# Editing a helical minibinder against a cupin domain

The target is a cupin type-1 domain-containing protein from Rotaria, and the starting design is a helical minibinder of 94 residues.

Target sequence: MTRAYFFTSEVQKSGEVPRIIQPCGVVLPHIYPRASQIYYIIKGEFELGFIEDNAANFTGHIIKEGQGTLFPQGSIHYFINTQCENSSLVAVASSEDPGRIDVATSFFKALPPSMISAALGGQKVKIDENKLPTVDPAQGTEECRRRCNLL

Starting design: SRLLKELMKVARDAVEDAKKSKDPAFIRRNLVNAFLVFTNALKRLAKDEDPTPEERKAFLEFKKTILEKLREAIEIFPDNEFLKEFLKIVEEIN

Co-folded model of the target and the binder:
């Protein structure tokens, strides 16, 4: 079932600046070690998901204006603006010092090669580390960019 | 019910974090955003038809927690008009 519990209401518009995500913009899988976060969608639509731990199944949703989701502390999570226009949200954190672990960067760029190979079952995987995104949000999927004429 | 328990934990943690803050501008924005979200959540839940007794109990517990933490947030930022407006709204939600 969806975690969508919010709707647009008559609540006074805040003077706070919402986070704007460009078409197909993606925040790639990451972890906040010291905080939970809530995202509440102001405009548009996002696809998002998270993994709490090995005992939990992947949770994925599409949420839109007036809906929100919680990303539990320590979960691997991501989100993408699936729209061909800007989408926006407000974020709430349980701590001003959440930390951050970018899953792909930490795994491939920070771990020793022997541990990477071991984690992949002995496979010697060669990736081009210079192609790992360094900006947030990143470009998004090829499917989204093709659909929105943004290649 | 699990989601509401997690939201209440975020409310408690965010206010406690604010009491210890070294970045007042972040904390002000974070608390205003938090209580915007919680107020909208309460308004939406109050419009649900025919809640089960369990759902009604969870709603009342959520409302009680949000009111308590909102009042604490106002003590931190007594001149913040958004927080005061949220309090008026939440007090009227049944």
């Amino acid at each position: 079932m969806t975690r969508a519990y919010f709707f647009t209401s008559e609540v006074q518009k805040s003077g706070e600046v919402p986070r704007i995500i460009q078409p197909c913009g993606v925040v790639l899988p990451h972890i906040y070690p010291r905080a939970s976060q809530i995202y509440y969608i102001i405009k548009g639509e996002f696809e998002l998901g998270f993994i709490e731990d090995n005992a939990a199944n992947f949770t994925g949703h599409i949420i839109k204006e007036g809906q929100g989701t919680l990303f539990p502390q320590g979960s691997i999570h991501y989100f993408i603006n699936t729209q061909c226009e800007n989408s926006s949200l407000v974020a709430v954190a349980s701590s001003e010092d959440p930390g951050r672990i970018d899953v792909a960067t930490s795994f491939f760029k920070a771990l020793p090669p022997s541990m990477i190979s071991a984690a992949l079952g002995g496979q010697k995987v060669k990736i081009d580390e210079n192609k790992l995104p360094t900006v947030d949000p990143a470009q998004g999927t090829e499917e989204c960019r093709r659909r929105c004429n943004l290649l | 019910s699990r989601l509401l328990k997690e939201l209440m934990k975020v409310a408690r943690d965010a206010v406690e974090d604010a009491k210890k803050s070294k970045d007042p501008a972040f904390i002000r924005r974070n608390l205003v955003n938090a209580f915007l979200v919680f107020t909208n959540a309460l308004k939406r839940l109050a419009k649900d038809e025919d809640p089960t007794p369990e759902e009604r109990k969870a709603f009342l517990e959520f409302k009680k927690t949000i009111l308590e933490k909102l009042r604490e947030a106002i003590e931190i930022f007594p001149d913040n008009e958004f927080l005061k407006e949220f309090l008026k709204i939440v007090e009227e939600i049944n």

All structures and binding changes described here are computed predictions, with no measurement to confirm them.

The binder rests mainly its first two helices against the target's strands. Its Leu7, Val10 and Phe38 gather around target Ile38, while its Ala34 meets target Val92. Binder Asn30 and Asn33 hydrogen bond to the backbone of target Ala93 and Ala91, respectively.

Two acidic loop residues flank this patch. Target Glu16 forms a salt bridge with binder Arg28, and target Glu96 sits among binder Asp17, Ser21, Lys22 and Phe26. Each step edits the best design so far, called the current lead.

## 1. N40H + R44K

In helix 2, binder Asn40 rests against target Tyr40, while binder Arg44 has no steady partner. The pair of edits is predicted to destabilize the complex, so the starting design stays.

The histidine adds a hydrogen bond to target Tyr40, and the lysine makes one to the backbone of target Gly66. These gains do not explain the setback.

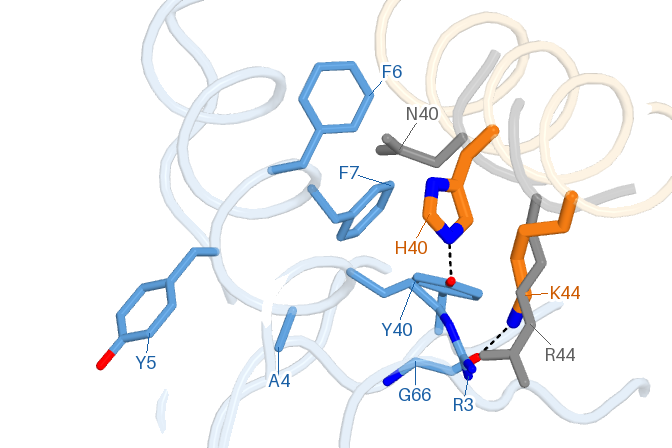
N40H + R44K near target Phe7, Tyr40 and Gly66, with old side chains gray, new ones orange and target residues blue. Only one of the repeated predictions is pictured each time, with dashes for its possible hydrogen bonds; the text goes by what most predictions agree on, which may be fewer bonds.

## 2. S21N + N33L

Binder Ser21, in a loop, hydrogen bonds to target Glu96. Binder Asn33 touches target Glu16 and Val90 and bonds to the Ala91 backbone. A large destabilization is predicted, and both edits are dropped.

The variant cannot be placed reliably on the target. Leucine's side chain cannot hydrogen bond to a strand, which may matter, but the loop edit could also contribute.

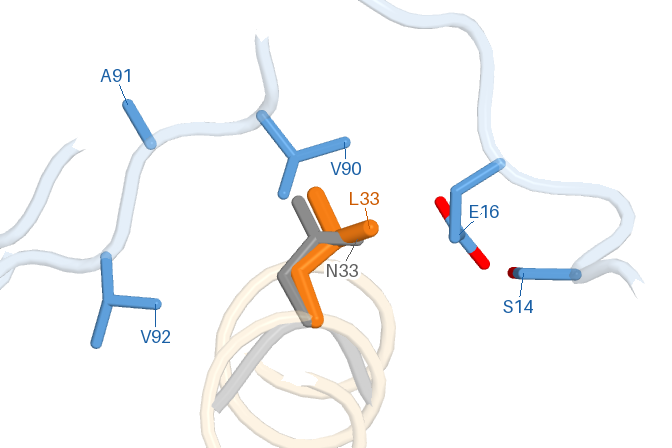
N33L overlaid on the earlier pose, beside target Glu16, Val90 and Ala91.

## 3. N30H

Asn30, in the binder's second helix, hydrogen bonds to the backbone of target Ala93. This edit alone is predicted to destabilize the complex severely and is discarded.

No dependable binding arrangement emerges. Histidine can form hydrogen bonds too, but its bulkier ring probably cannot match asparagine's geometry so close to the target backbone.

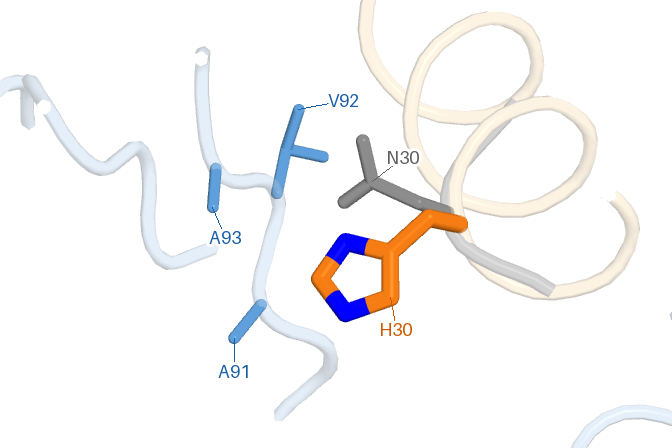
N30H overlaid on the earlier pose, beside target Ala91, Val92 and Ala93.

## 4. A14V

Binder Ala14, in helix 1, only grazes target Ala93 and Ser94. Valine here is predicted to stabilize the complex, and the variant becomes the current lead.

The larger side chain also brushes target Val92, and binder Val37 gains contact with target Ile38. A little more hydrophobic bulk plausibly fills spare room beside the strand.

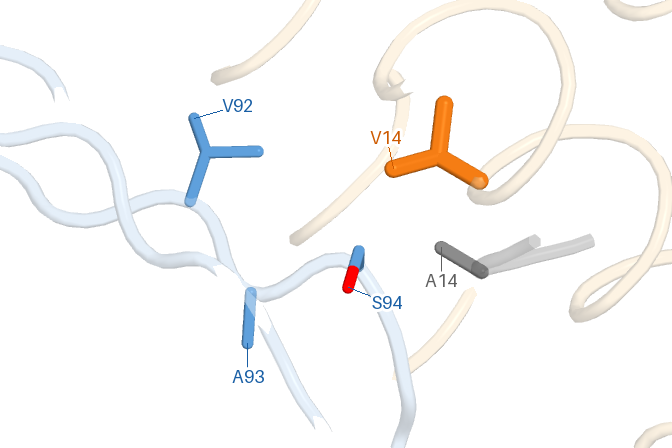
A14V next to target Val92, Ala93 and Ser94.

## 5. L3V + D17H

Both edits fall in helix 1. Binder Leu3 has no lasting contact, while Asp17 lies against target Ser95 and Glu96, bonding to the latter's backbone despite their like charges. The prediction is a much less stable complex, so the current lead stands.

The valine reaches target Tyr5, and the histidine touches target Ser95 and bonds to the Ser94 backbone. The original hydrogen bond may be worth more than relief from repulsion, though neither edit is tested alone.

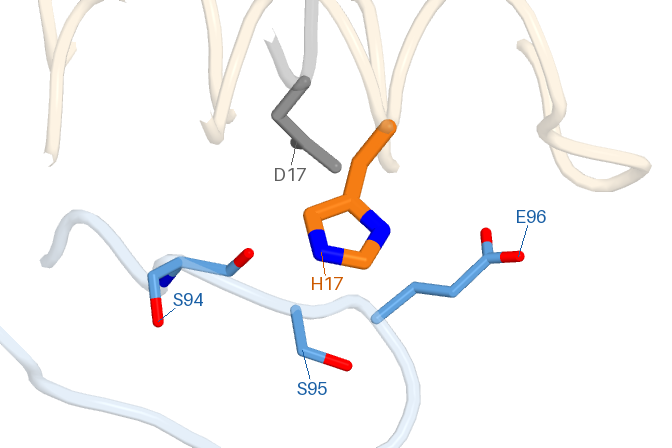
D17H alongside target Ser94, Ser95 and Glu96.

## 6. I27T + A41I

In helix 2, binder Ile27 skims target Glu96, and binder Ala41 makes no consistent contact. Together the edits are predicted to stabilize the complex, and both carry forward.

The isoleucine settles against target Phe7, while the threonine still only skims Glu96. Binder Arg2 and Leu3 gain contacts as some others fade, including binder Val37's with target Ile38. Covering an aromatic ring is a plausible benefit, but the credit belongs to the pair.

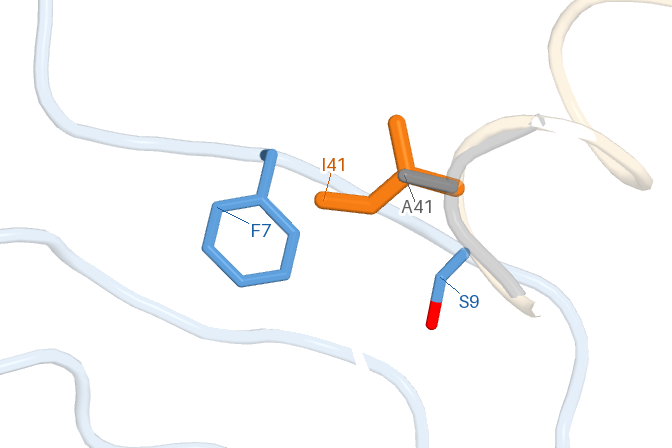
A41I near target Phe7 and Ser9, with the old binder overlaid on the new pose.

## 7. D13V + V37M

Binder Asp13 lightly touches target Ser94 from helix 1, and binder Val37 sits against target Phe7 and Tyr40. These edits are predicted to destabilize the complex sharply and are left behind.

The new valine contacts target Ser94, and the methionine lies against target Ile38 and Tyr40. The binder shifts, losing contacts at its own Arg2 and Leu3. Methionine may be too long for the space that valine occupied.

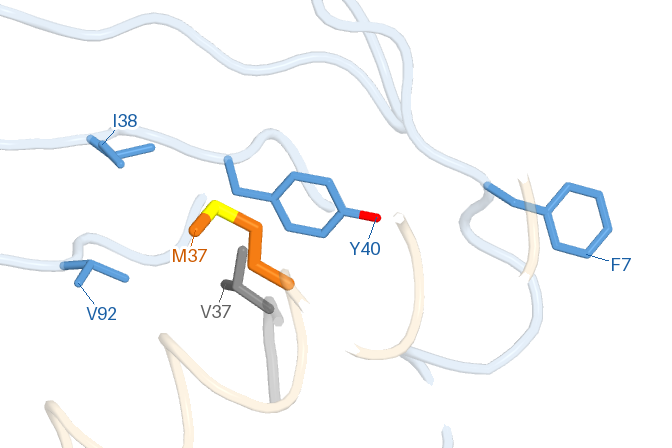
V37M among target Phe7, Ile38, Tyr40 and Val92.

## 8. R2E + N33I

Binder Arg2 lies against the similarly charged target Arg3. Binder Asn33 touches target Val90 and bonds to the Ala91 backbone. The complex is predicted to be strongly destabilized, and neither edit is kept.

There is no trustworthy pose to inspect. Reversing the charge looks helpful on paper, so suspicion falls on losing the asparagine's polar group, as in step 2, although both tests include a second edit.

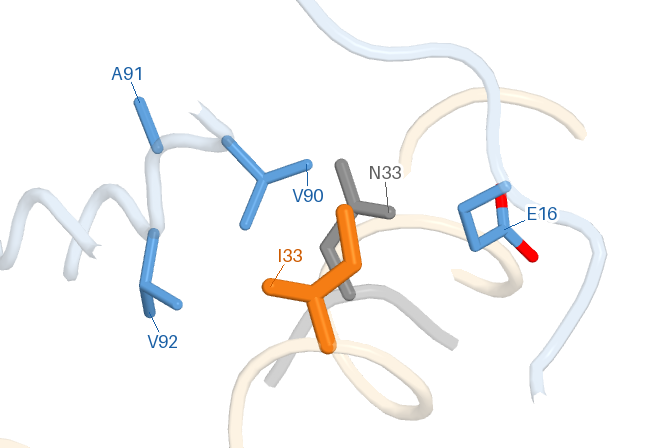
N33I beside target Glu16, Val90, Ala91 and Val92.

## 9. D23N + A25E

Binder Asp23, in the loop before helix 2, just reaches target Glu96, while binder Ala25 has no regular partner. This combination is predicted to stabilize the complex and joins the current lead.

Neither new residue adds a contact. Farther along, binder Val37 and Ile41 now meet target Phe6 and binder Asn40 meets target Thr8, while some contacts with target Tyr5 and Phe7 disappear. Removing a negative charge near Glu96 might help, but the local contacts offer no clear explanation.

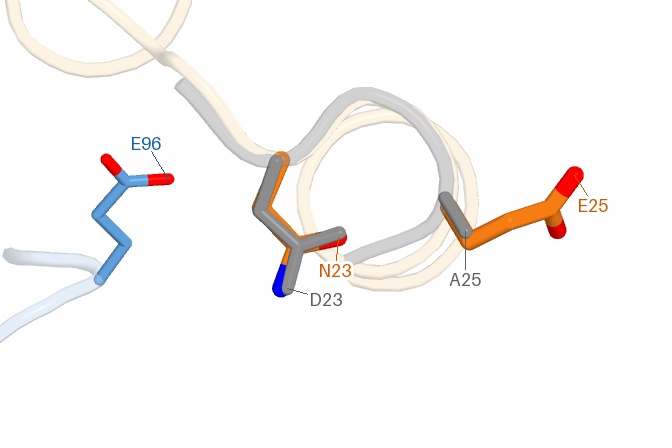
D23N + A25E shown with target Glu96.

## 10. V14F + R28N

Binder Val14 brushes target Val92, Ala93 and Ser94, and binder Arg28 forms the salt bridge to target Glu16. The predicted destabilization is large, leaving the current lead in place.

The variant's placement is uncertain. Phenylalanine may overfill a space that suits valine, and neutral asparagine cannot sustain a salt bridge. Either could be responsible.

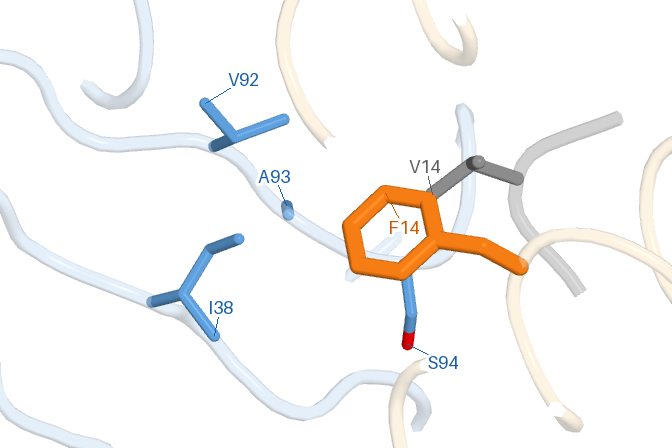
V14F near target Ile38, Val92, Ala93 and Ser94.

## 11. K22L + I41P

Binder Lys22 hydrogen bonds through its backbone to target Glu96, and binder Ile41 leans on target Phe6. The edits are predicted to destabilize the complex greatly and are rejected.

The leucine only grazes Glu96, the proline holds no steady contact, and binder Val37 also loses Phe6. Proline lacks the backbone hydrogen that a helix relies on, so it may distort this stretch of helix 2.

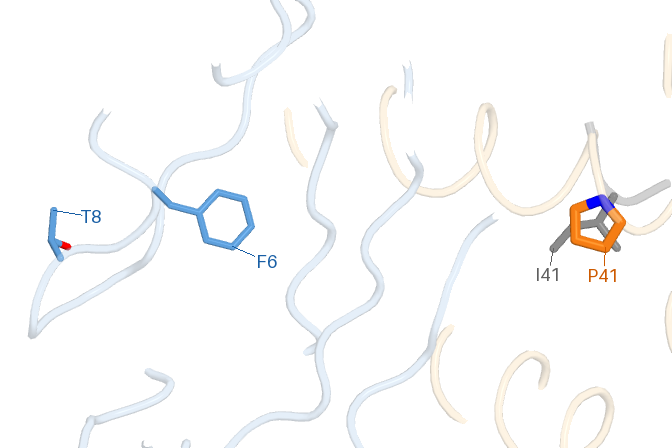
I41P with target Phe6 and Thr8.

## 12. R2S + A34G

Binder Arg2 has no persistent contact in the current lead, while Ala34 rests on target Val92. The predicted stability of the complex is essentially unchanged, and the edits are not adopted.

The serine remains unengaged, and the glycine hardly reaches Val92. Binder Asn33 loses its bond to target Ala91, while binder Ile41 picks up target Met1. That bond therefore seems dispensable here, so its loss may not fully explain steps 2 and 8.

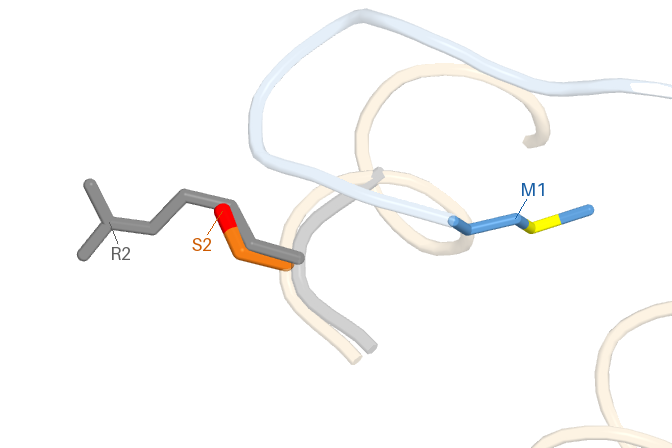
R2S shown with target Met1.

## 13. F38P + R44D

Binder Phe38 covers target Ile38, and binder Arg44 now lies along target Phe7, Thr8 and Ser9. Replacing both is predicted to destabilize the complex severely, so the current lead remains.

No reliable pose results. Proline removes an aromatic contact and probably disturbs helix 2, while aspartate reverses the arginine's charge and lacks its reach.

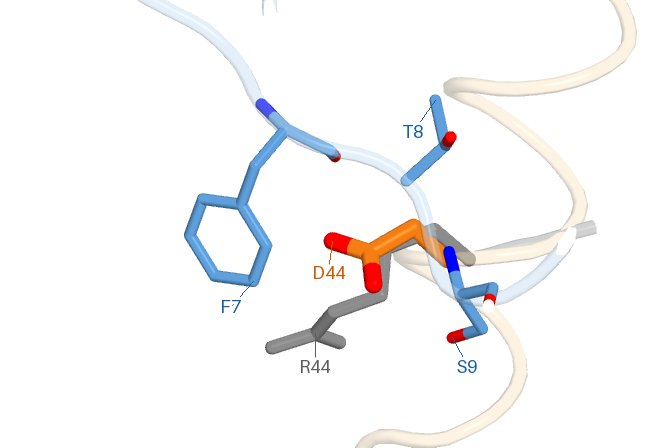
R44D overlaid on the earlier pose, by target Phe7, Thr8 and Ser9.

## 14. E85T

Glu85, in the binder's fourth helix, has no sustained contact with the target. The edit is predicted to leave the complex about as stable as before and is not carried forward.

Threonine makes only glancing contact with target Gln12, suggesting that this position is peripheral.

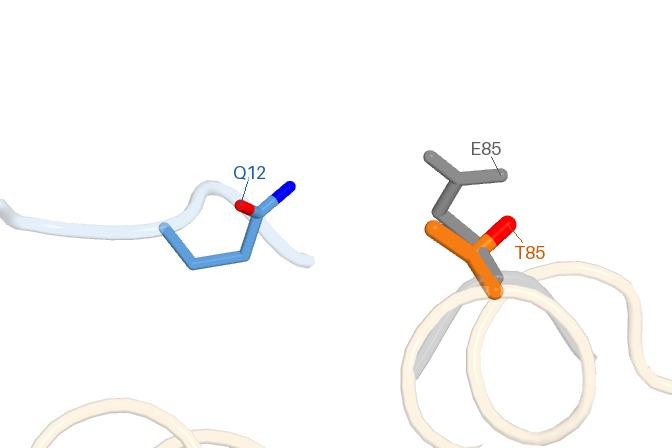
E85T near target Gln12.

## 15. L3P + L36P

Binder Leu3 now touches target Ala4 and Leu70, and binder Leu36 meets target Gln12 and Ser14. A steep loss of complex stability is predicted, and the leucines stay.

The binding arrangement is unresolved. Each proline takes away a leucine's packing surface, and the one in the middle of helix 2 is especially likely to strain the fold.

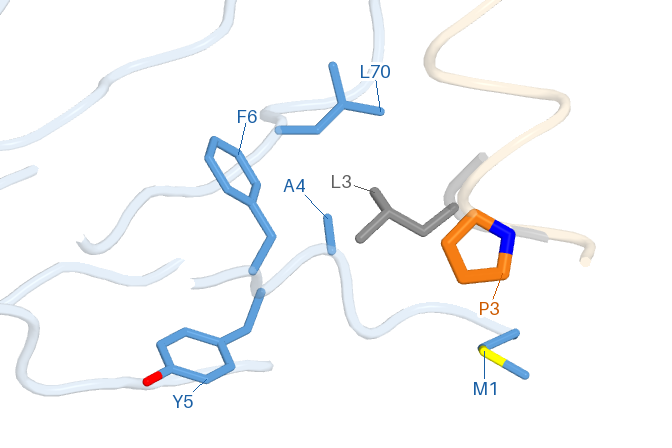
L3P overlaid on the earlier pose, near target Ala4, Tyr5 and Leu70.

## 16. R28I + K43Y

Binder Arg28 and Lys43 form salt bridges from helix 2 to target Glu16 and Glu10, respectively. The pair is predicted to destabilize the complex heavily and is set aside.

The isoleucine finds no steady partner, the tyrosine merely brushes target Met1, and the binder shifts. The two positive charges probably help align the helix with this acidic loop, though their separate contributions are unknown.

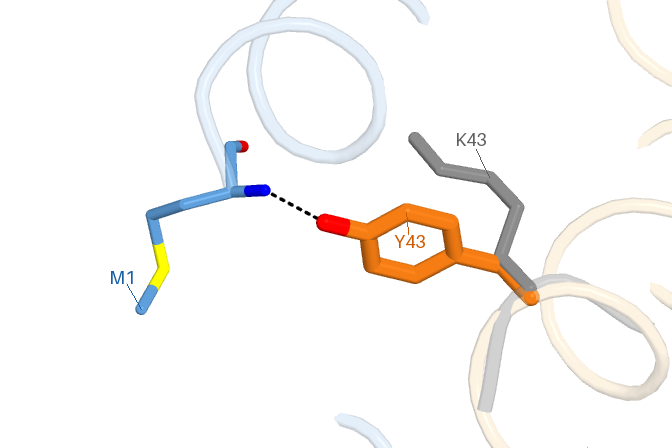
K43Y near target Met1, with the old binder overlaid on the new pose.

## 17. S21D + R44A

Binder Ser21 hydrogen bonds to target Glu96, and binder Arg44 spans target Phe7, Thr8 and Ser9. These edits are predicted to destabilize the complex, so the current lead holds.

The aspartate loses Glu96, as does the backbone of binder Lys22. The alanine retains only target Ser9, although binder Asn40 gains a bond to the backbone of target Glu10. Charge repulsion and reduced packing may both contribute.

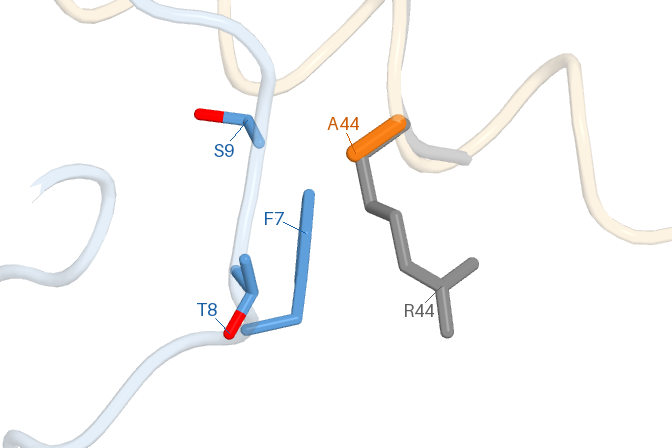
R44A beside target Phe7, Thr8 and Ser9.

## What this target wants from a binder

The best design comes from step 9 and carries A14V + D23N + A25E + I27T + A41I. It has a confidently modelled interface and is predicted to form a far more stable complex than the starting design.

Final design: SRLLKELMKVARDVVEDAKKSKNPEFTRRNLVNAFLVFTNILKRLAKDEDPTPEERKAFLEFKKTILEKLREAIEIFPDNEFLKEFLKIVEEIN

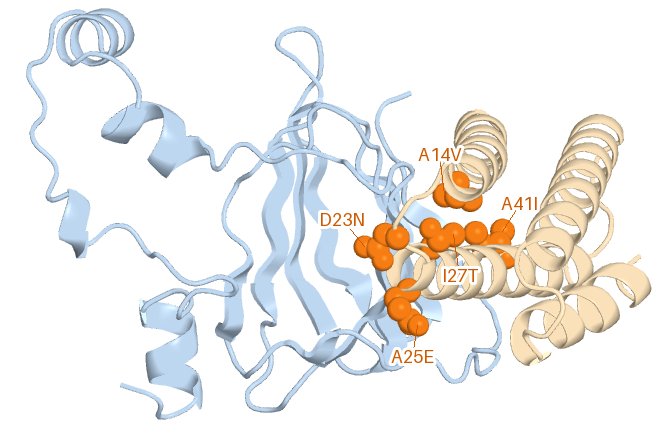
The final complex, with the target pale blue, the binder pale orange and side chains that differ from the start as orange spheres.

Along the target strand from Val90 to Ala93, the predictions favor compact side chains. Single edits give the clearest evidence: asparagine over histidine at binder position 30, and valine over alanine at 14. Paired edits also support keeping binder Asn33.

For hydrophobic packing, the favored design places its Leu7, Val10 and Phe38 around target Ile38, and its Val37 and Ile41 against target Phe6. At the edges, the predictions favor positive binder residues at 28 and 43 for target Glu16 and Glu10, a long arginine at 44, and a small hydrogen bond donor at 21 for target Glu96.

The cautions come mostly from paired edits and are less certain. In the binder, the predictions argue against prolines in the contacting helices, much larger side chains at 14 or 37, hydrophobic replacements for Asn33, and an added negative charge facing target Glu96.